The target is a BlaI/MecI/CopY family transcriptional regulator from Iamia, or possibly one domain of it. The site is a surface of helices, strands and a loop, where arginines and tyrosines lie beside small hydrophobic side chains. The binder is a 120-residue nanobody, numbered sequentially along the chain rather than by an antibody scheme. All structures and binding outcomes here are predictions, with no experimental measurement behind them.

Target sequence: MSRRTKELRGGELEAAVMDVVWERGGWVSVSDVRSVLTQARPLSYNTVLTIMVRLFEKGRLERRRDGRAYLYQPLQSRERDAAARMEQVLDKTADRPAALASFVDSLGDADRRHLREVLNRIVGPQ

Starting nanobody: QVQLQESGGGLVQAGGSLRLSCAASGSTDSIVIMGWYRQAPGKEREFVAGIASDGSTSYADSVKGRFTISRDNDTVYLQMNSLKPEDTAVYYCAAYVVDPDDPGVHYEYWGQGTQVTVSS

Folding the sequences together gives this model.
Amino acid sequence: MSRRTKELRGGELEAAVMDVVWERGGWVSVSDVRSVLTQARPLSYNTVLTIMVRLFEKGRLERRRDGRAYLYQPLQSRERDAAARMEQVLDKTADRPAALASFVDSLGDADRRHLREVLNRIVGPQ
Amino acid sequence: QVQLQESGGGLVQAGGSLRLSCAASGSTDSIVIMGWYRQAPGKEREFVAGIASDGSTSYADSVKGRFTISRDNDTVYLQMNSLKPEDTAVYYCAAYVVDPDDPGVHYEYWGQGTQVTVSS
Repeated sequence: MSRRTKELRGGELEAAVMDVVWERGGWVSVSDVRSVLTQARPLSYNTVLTIMVRLFEKGRLERRRDGRAYLYQPLQSRERDAAARMEQVLDKTADRPAALASFVDSLGDADRRHLREVLNRIVGPQ
Repeated sequence: QVQLQESGGGLVQAGGSLRLSCAASGSTDSIVIMGWYRQAPGKEREFVAGIASDGSTSYADSVKGRFTISRDNDTVYLQMNSLKPEDTAVYYCAAYVVDPDDPGVHYEYWGQGTQVTVSS
């Protein structure tokens, strides 16, 4: 295993797993997810199992037993999962208005325009 | 087959400490993850802490900083400090095991549970 692979964070592998399960749109096994991920890099069954169990424990996957194995699927859509994670970050922040202002300041112009459009739809012109 | 035997539960005053042990026996070479779950009366079983075969650990937010999971060979420990009445539950040891005859399949094995009661 190369030093570069060891330097990659578990979060990158977690994101790759979530991408696979969202693309499938249904119940998948650890083997199913591994087979997709190993197209890009070698990964052991135990590594993928560990990641998927942790995602289940974090409430990002749900699972059910199918005979001798567990099957997994995403608990939320990609967008709802992203929103839930943003909410968790805000819940841990003492000064939410300051955090939101800093977030908006970090956005590019296109993202700011999209955010304004969303707010106009929700709140309305008045 | 894997058998799990918990020990170390009991009654303790709030602020106190307990150490739970879980000894695994049988076909332990295929254990990938061991961990602790708990179930309070009227509630669903919830994750507490886990340790993978590579030594990496994971904790529920409610216990982080107070509980420490560790492993010595096939025995896993949960050191519980600064206990609160909310920690009162039956604590279960669990093991995630890869099927040696079908590596694409894994199983969960559970212990019988050990009662932890934290009095105020």

At the outset, the binder's CDR1 lies against the target's helical stretch from N46 to V53, while its framework residues Y37 and F47 meet target E57. CDR3 spreads across target Y45, R63, R68 and Y70. Each mutant is built on the reference, the best design so far, and compared with it.

The first mutant is H106Y. This CDR3 histidine hydrogen-bonds to target Y45 and Y72 and rests against L49 and Y70. With H106Y, the binder is predicted to hold the target less firmly. No reliable pose emerges, so its contacts are unknown, but the longer tyrosine may fit this enclosed spot less easily.

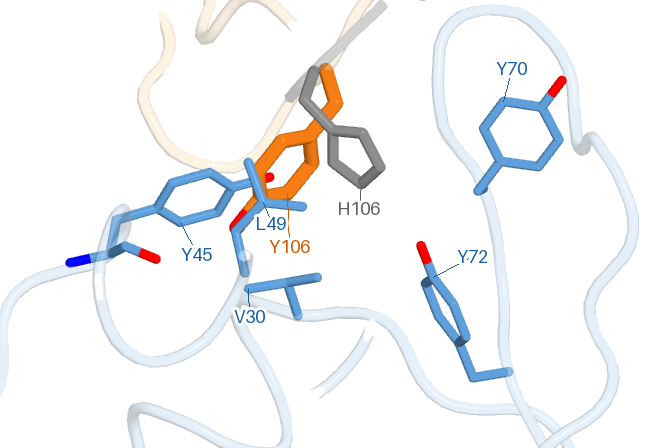
H106Y overlaid on the reference pose near target Y45, L49, Y70 and Y72, with the old side chain gray, the new one orange and target residues blue. Dashes in these pictures mark polar contacts in a single prediction; the text counts only contacts that most of the models share.

Y107P replaces the next CDR3 residue, a tyrosine that lies against target R68 and hydrogen-bonds to it. The mutant's computed binding is judged worse, and its placement is uncertain. Proline offers the arginine neither an aromatic face nor a hydroxyl, and it may also bend the loop.

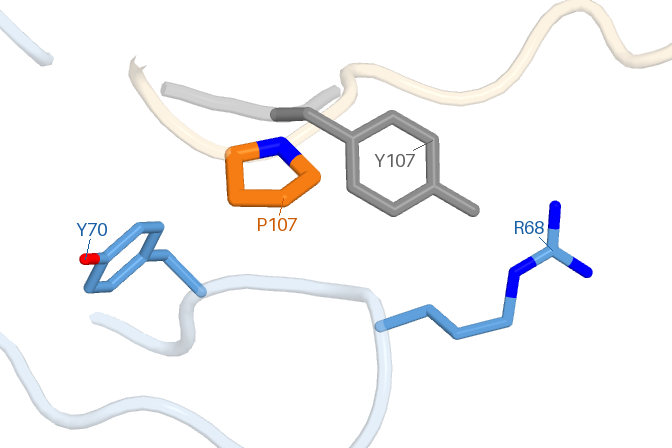
Y107P overlaid on the reference pose beside target R68 and Y70.

E108Q changes a CDR3 glutamate that forms a salt bridge with target R63 and both touches and hydrogen-bonds to Y70. If the binder undergoes E108Q, the complex is expected to form less readily. The model cannot dock it with confidence. Glutamine may give up the charge pairing without offering anything in return.

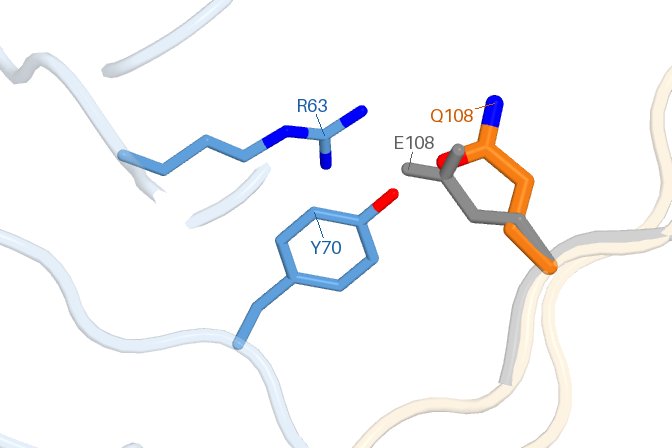
E108Q overlaid on the reference pose beside target R63 and Y70.

G104R puts arginine in place of a CDR3 glycine that only grazes target S31 and Y45. The binder is predicted to grip less firmly, and no dependable complex results. The loop may need glycine's flexibility, or a positive charge may be unwelcome on this arginine-rich surface.

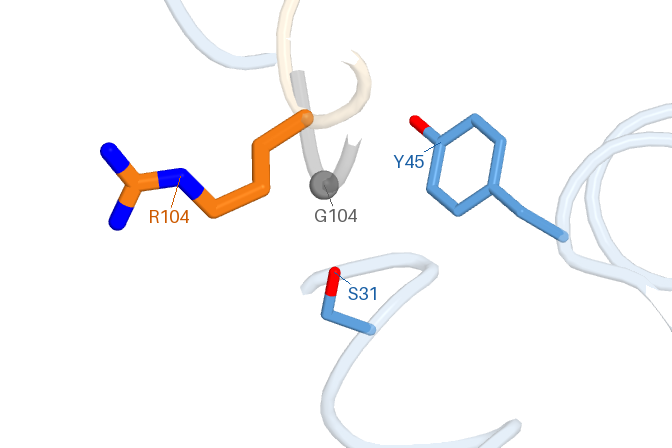
G104R near target S31 and Y45.

V32R alters the CDR1 valine that sits against target N46 and L49. Modelled binding comes out worse, with no trustworthy pose. A long, charged side chain probably has too little room against this helix.

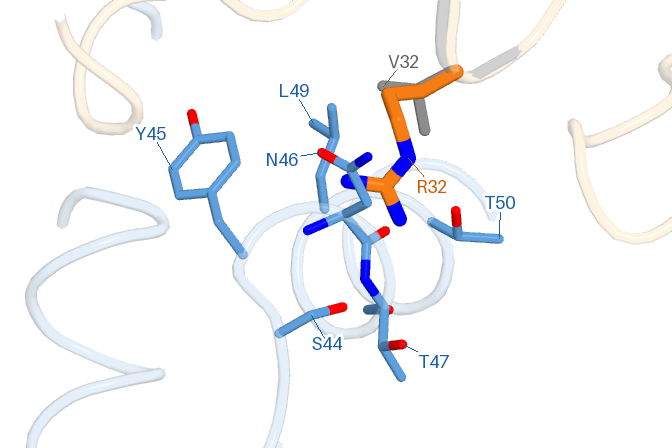
V32R overlaid on the reference pose near target Y45, N46, L49 and T50.

I33D changes the neighboring CDR1 isoleucine, which covers target T50 and V53. The complex is expected to form less readily, and its geometry is unresolved. Aspartate would remove a hydrophobic contact and press a charge against a largely nonpolar patch, which is likely costly.

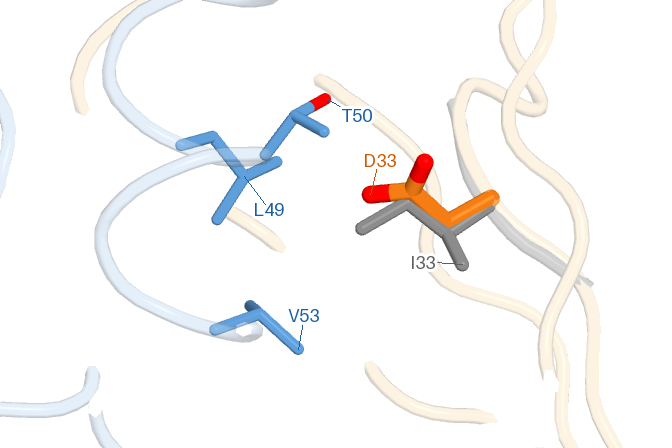
I33D overlaid on the reference pose facing target L49, T50 and V53.

S58P replaces a CDR2 serine that just brushes target R54. With this substitution, the predicted hold is weaker, and the binder has no clear placement. So faint a contact explains little, though proline could disturb the local backbone.

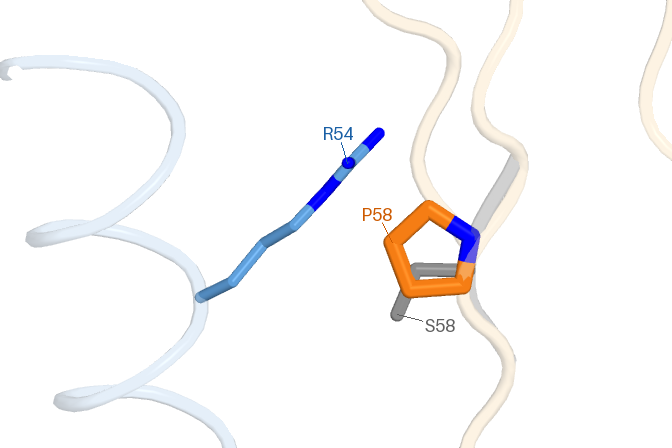
S58P overlaid on the reference pose beside target R54.

P103T changes a CDR3 proline that makes only glancing contact with target Y45. Computed binding is judged about equivalent. The threonine gains a backbone hydrogen bond to Y45, evidently with little net benefit, and the reference keeps its proline.

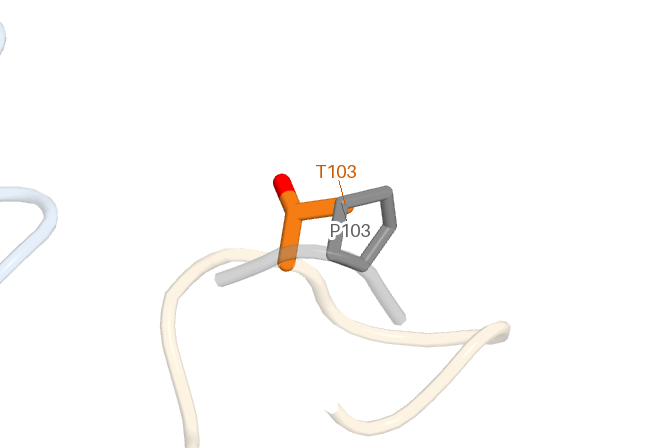
P103T, with no target residue close enough to be drawn.

H106K returns to the binder histidine set among target Y45, L49, Y70 and Y72. The complex is predicted to form less readily, and no convincing pose is found. A flexible, charged lysine is probably a poor stand-in for a flat ring in these largely aromatic surroundings.

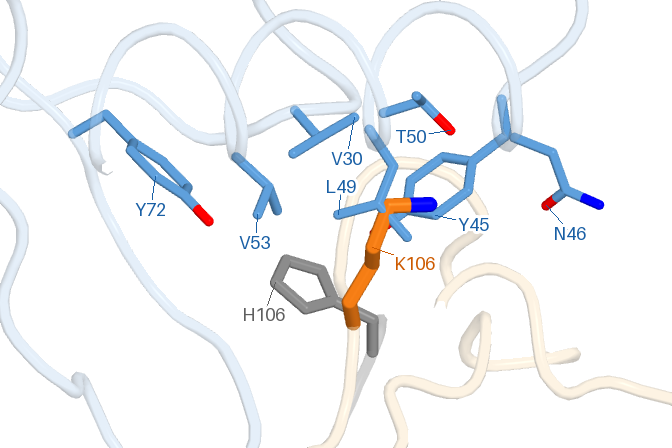
H106K overlaid on the reference pose among target Y45, L49, V53 and Y72.

S58T adds a methyl group to the CDR2 serine at the edge of target R54. The binder is expected to hold the target less firmly. Its pose is uncertain, leaving no contacts to explain why so small a change matters.

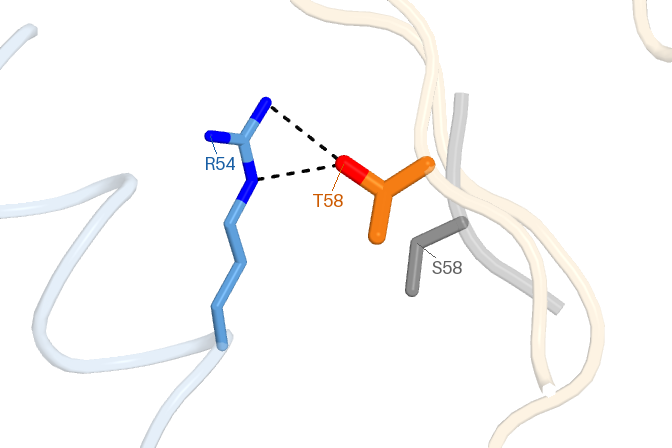
S58T beside target R54.

S58W places tryptophan at the same CDR2 position, where serine scarcely reaches target R54. Predicted binding is judged better. The indole lies against target T50 and R54 and hydrogen-bonds to E57, while binder Y37 loses its packing against E57. A large ring with an NH donor seems to span a gap that serine leaves open. This mutant becomes the reference.

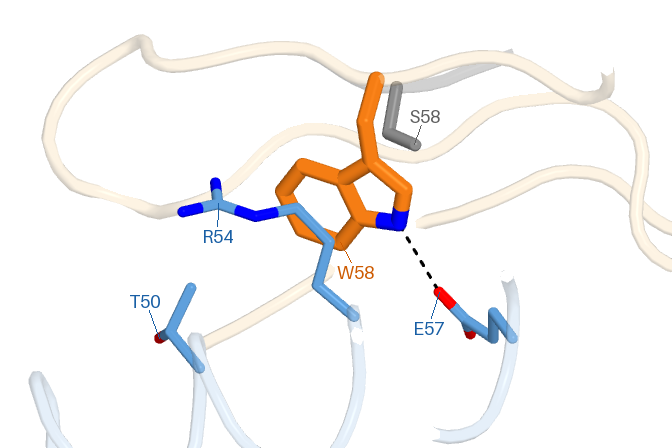
S58W with target T50, R54 and E57.

H106Y now enters the W58 background, where the histidine rests against target L49 and Y70. The complex is expected to form about as readily. Tyrosine keeps both contacts and hydrogen-bonds to target Y72. The same substitution did worse in the starting design, so tolerance for the larger ring appears to depend on the rest of the interface. The reference retains H106.

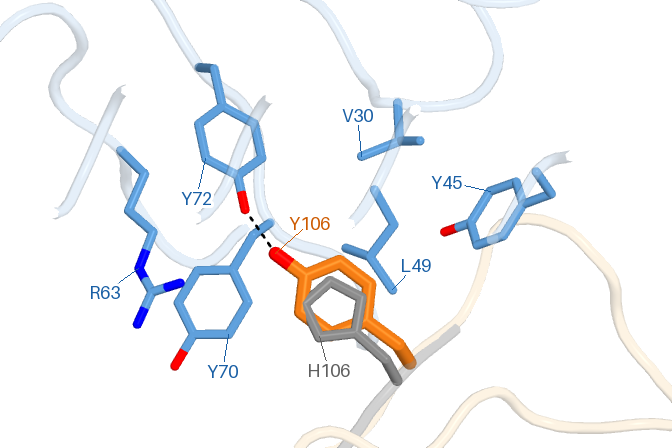
H106Y among target Y45, L49, Y70 and Y72.

E108L replaces the CDR3 glutamate that pairs with target R63 and lies against Y70. With E108L, the binder is predicted to hold the target more firmly. Leucine stays against Y70 and gives up the salt bridge, so that bridge is dispensable here. Hydrophobic contact with the ring may repay the lost charge in a way that polar glutamine could not, although glutamine was tried without W58. L108 joins W58 in the reference.

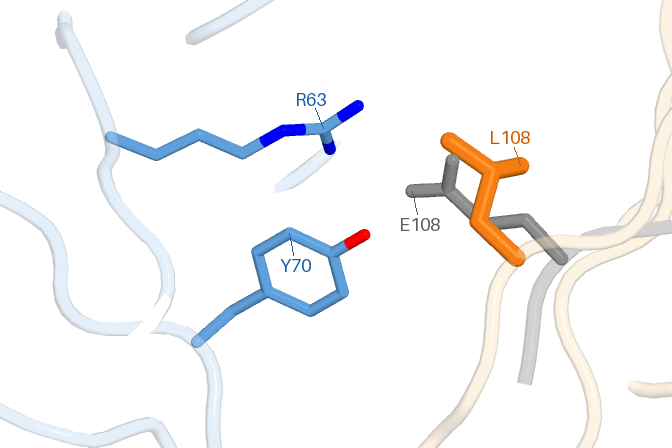
E108L beside target R63 and Y70.

V105A trims a CDR3 valine that touches target R68. Computed binding is judged better. Alanine still touches R68, and the larger changes occur next door: binder H106 gains a backbone hydrogen bond to target R65, a backbone-to-backbone bond with R68, and contact with A69. Three contacts go: binder V32 with target L49, and the hydrogen bonds from binder H106 to target Y72 and from binder Y107 to target R68. The smaller side chain probably lets CDR3 settle closer to the target's backbone. A105 is carried forward with W58 and L108.

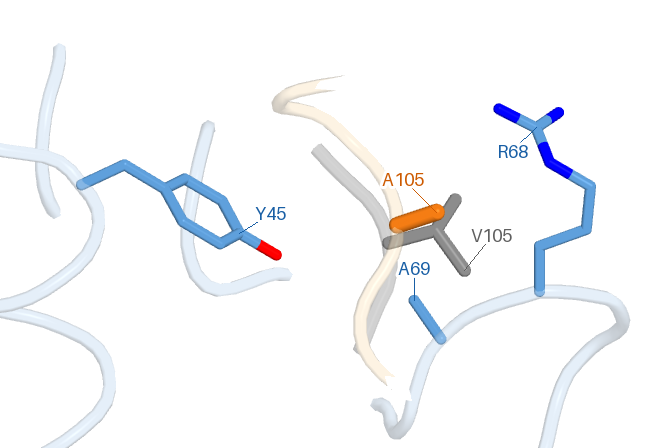
V105A near target Y45, R68 and A69.

V98F enlarges the CDR3 valine resting on target Y45. The complex is predicted to form far less readily. Phenylalanine still meets Y45, binder V32 and I33 gain contact with target L49, and binder P103 makes a backbone hydrogen bond to target S31. However, binder D102 loses its salt bridge with target R68, binder A105 leaves that arginine, and binder H106 loses its hydrogen bond to target Y45. The bulky ring likely pushes CDR3 out of position.

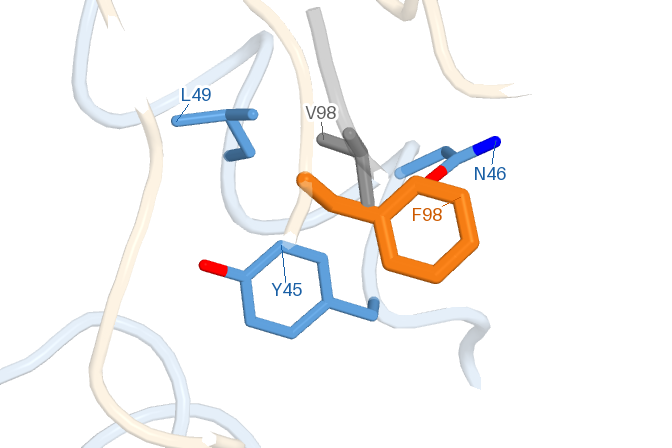
V98F near target Y45, N46 and L49.

V32L lengthens the CDR1 valine, which now touches only target N46. With V32L, the modelled hold is much weaker. Leucine reaches both N46 and L49, and hydrogen bonds return from binder S56 to target R54 and from binder Y107 to target R68. Yet binder V98 parts from target Y45, and binder H106 loses its backbone bond to target R65 and its packing on Y70. Together with V32R, this suggests that extra length here interferes with how the binder seats.

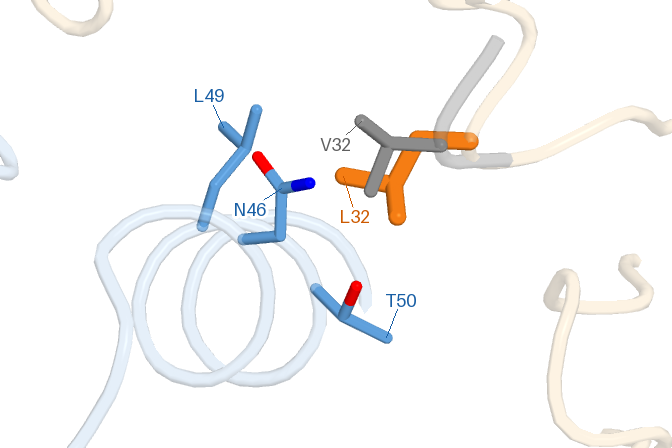
V32L facing target N46, L49 and T50.

W58Q replaces the CDR2 tryptophan that covers target T50 and R54 and hydrogen-bonds to E57. Predicted binding is judged far worse, and no credible pose remains. Glutamine can donate a hydrogen bond but lacks the broad ring, which suggests that tryptophan's surface is what sets it apart at this position.

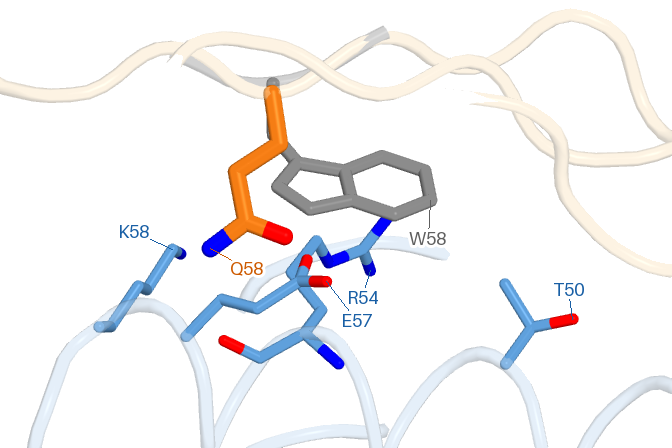
W58Q overlaid on the reference pose near target T50, R54, E57 and K58.

The best design overall is S58W/V105A/E108L. It is predicted to bind far better than the starting nanobody, and its interface is modelled with confidence.

Final nanobody: QVQLQESGGGLVQAGGSLRLSCAASGSTDSIVIMGWYRQAPGKEREFVAGIASDGSTWYADSVKGRFTISRDNDTVYLQMNSLKPEDTAVYYCAAYVVDPDDPGAHYLYWGQGTQVTVSS

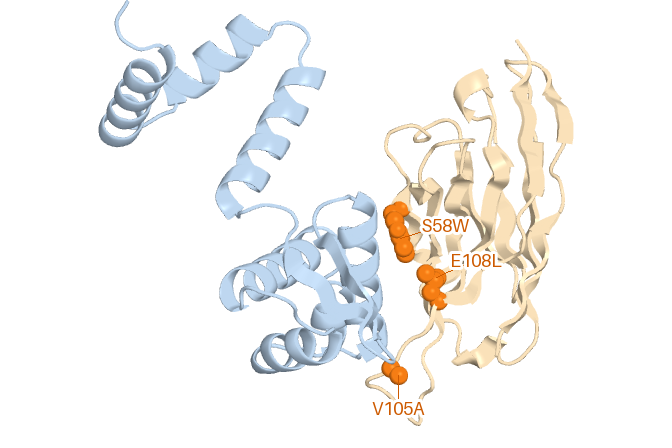
The whole final complex, with the target pale blue, the binder pale orange and the side chains that differ from the start as orange spheres.

Along the target's helix, the predictions favor a tryptophan at binder position 58, covering target T50 and R54 and bonding to E57, which binder Y37 and F47 also contact. Serine, proline, threonine and glutamine all do less well there. In CDR1, they favor a compact valine at 32 against target N46 and a hydrophobic isoleucine at 33 over T50 and V53.

In CDR3, they favor valine at 98 against target Y45, alanine at 105 beside R68, and leucine at 108 on Y70. Histidine at 106 is central, reaching target Y45, L49, R65, R68, A69 and Y70, and tyrosine matches it only in the W58 background. Binder Y107 and D102 engage target R68, and binder Y96 engages V53 and R63, though positions 96 and 102 remain untested.

The substitutions to avoid, on these predictions, are larger side chains at binder positions 32 and 98, charges at 32, 33, 104 and 106, proline at 58 or 107, and glutamine at 108. An added contact is no sure gain on this target, particularly when it comes at the cost of CDR3's close fit against target Y45, R68 and Y70.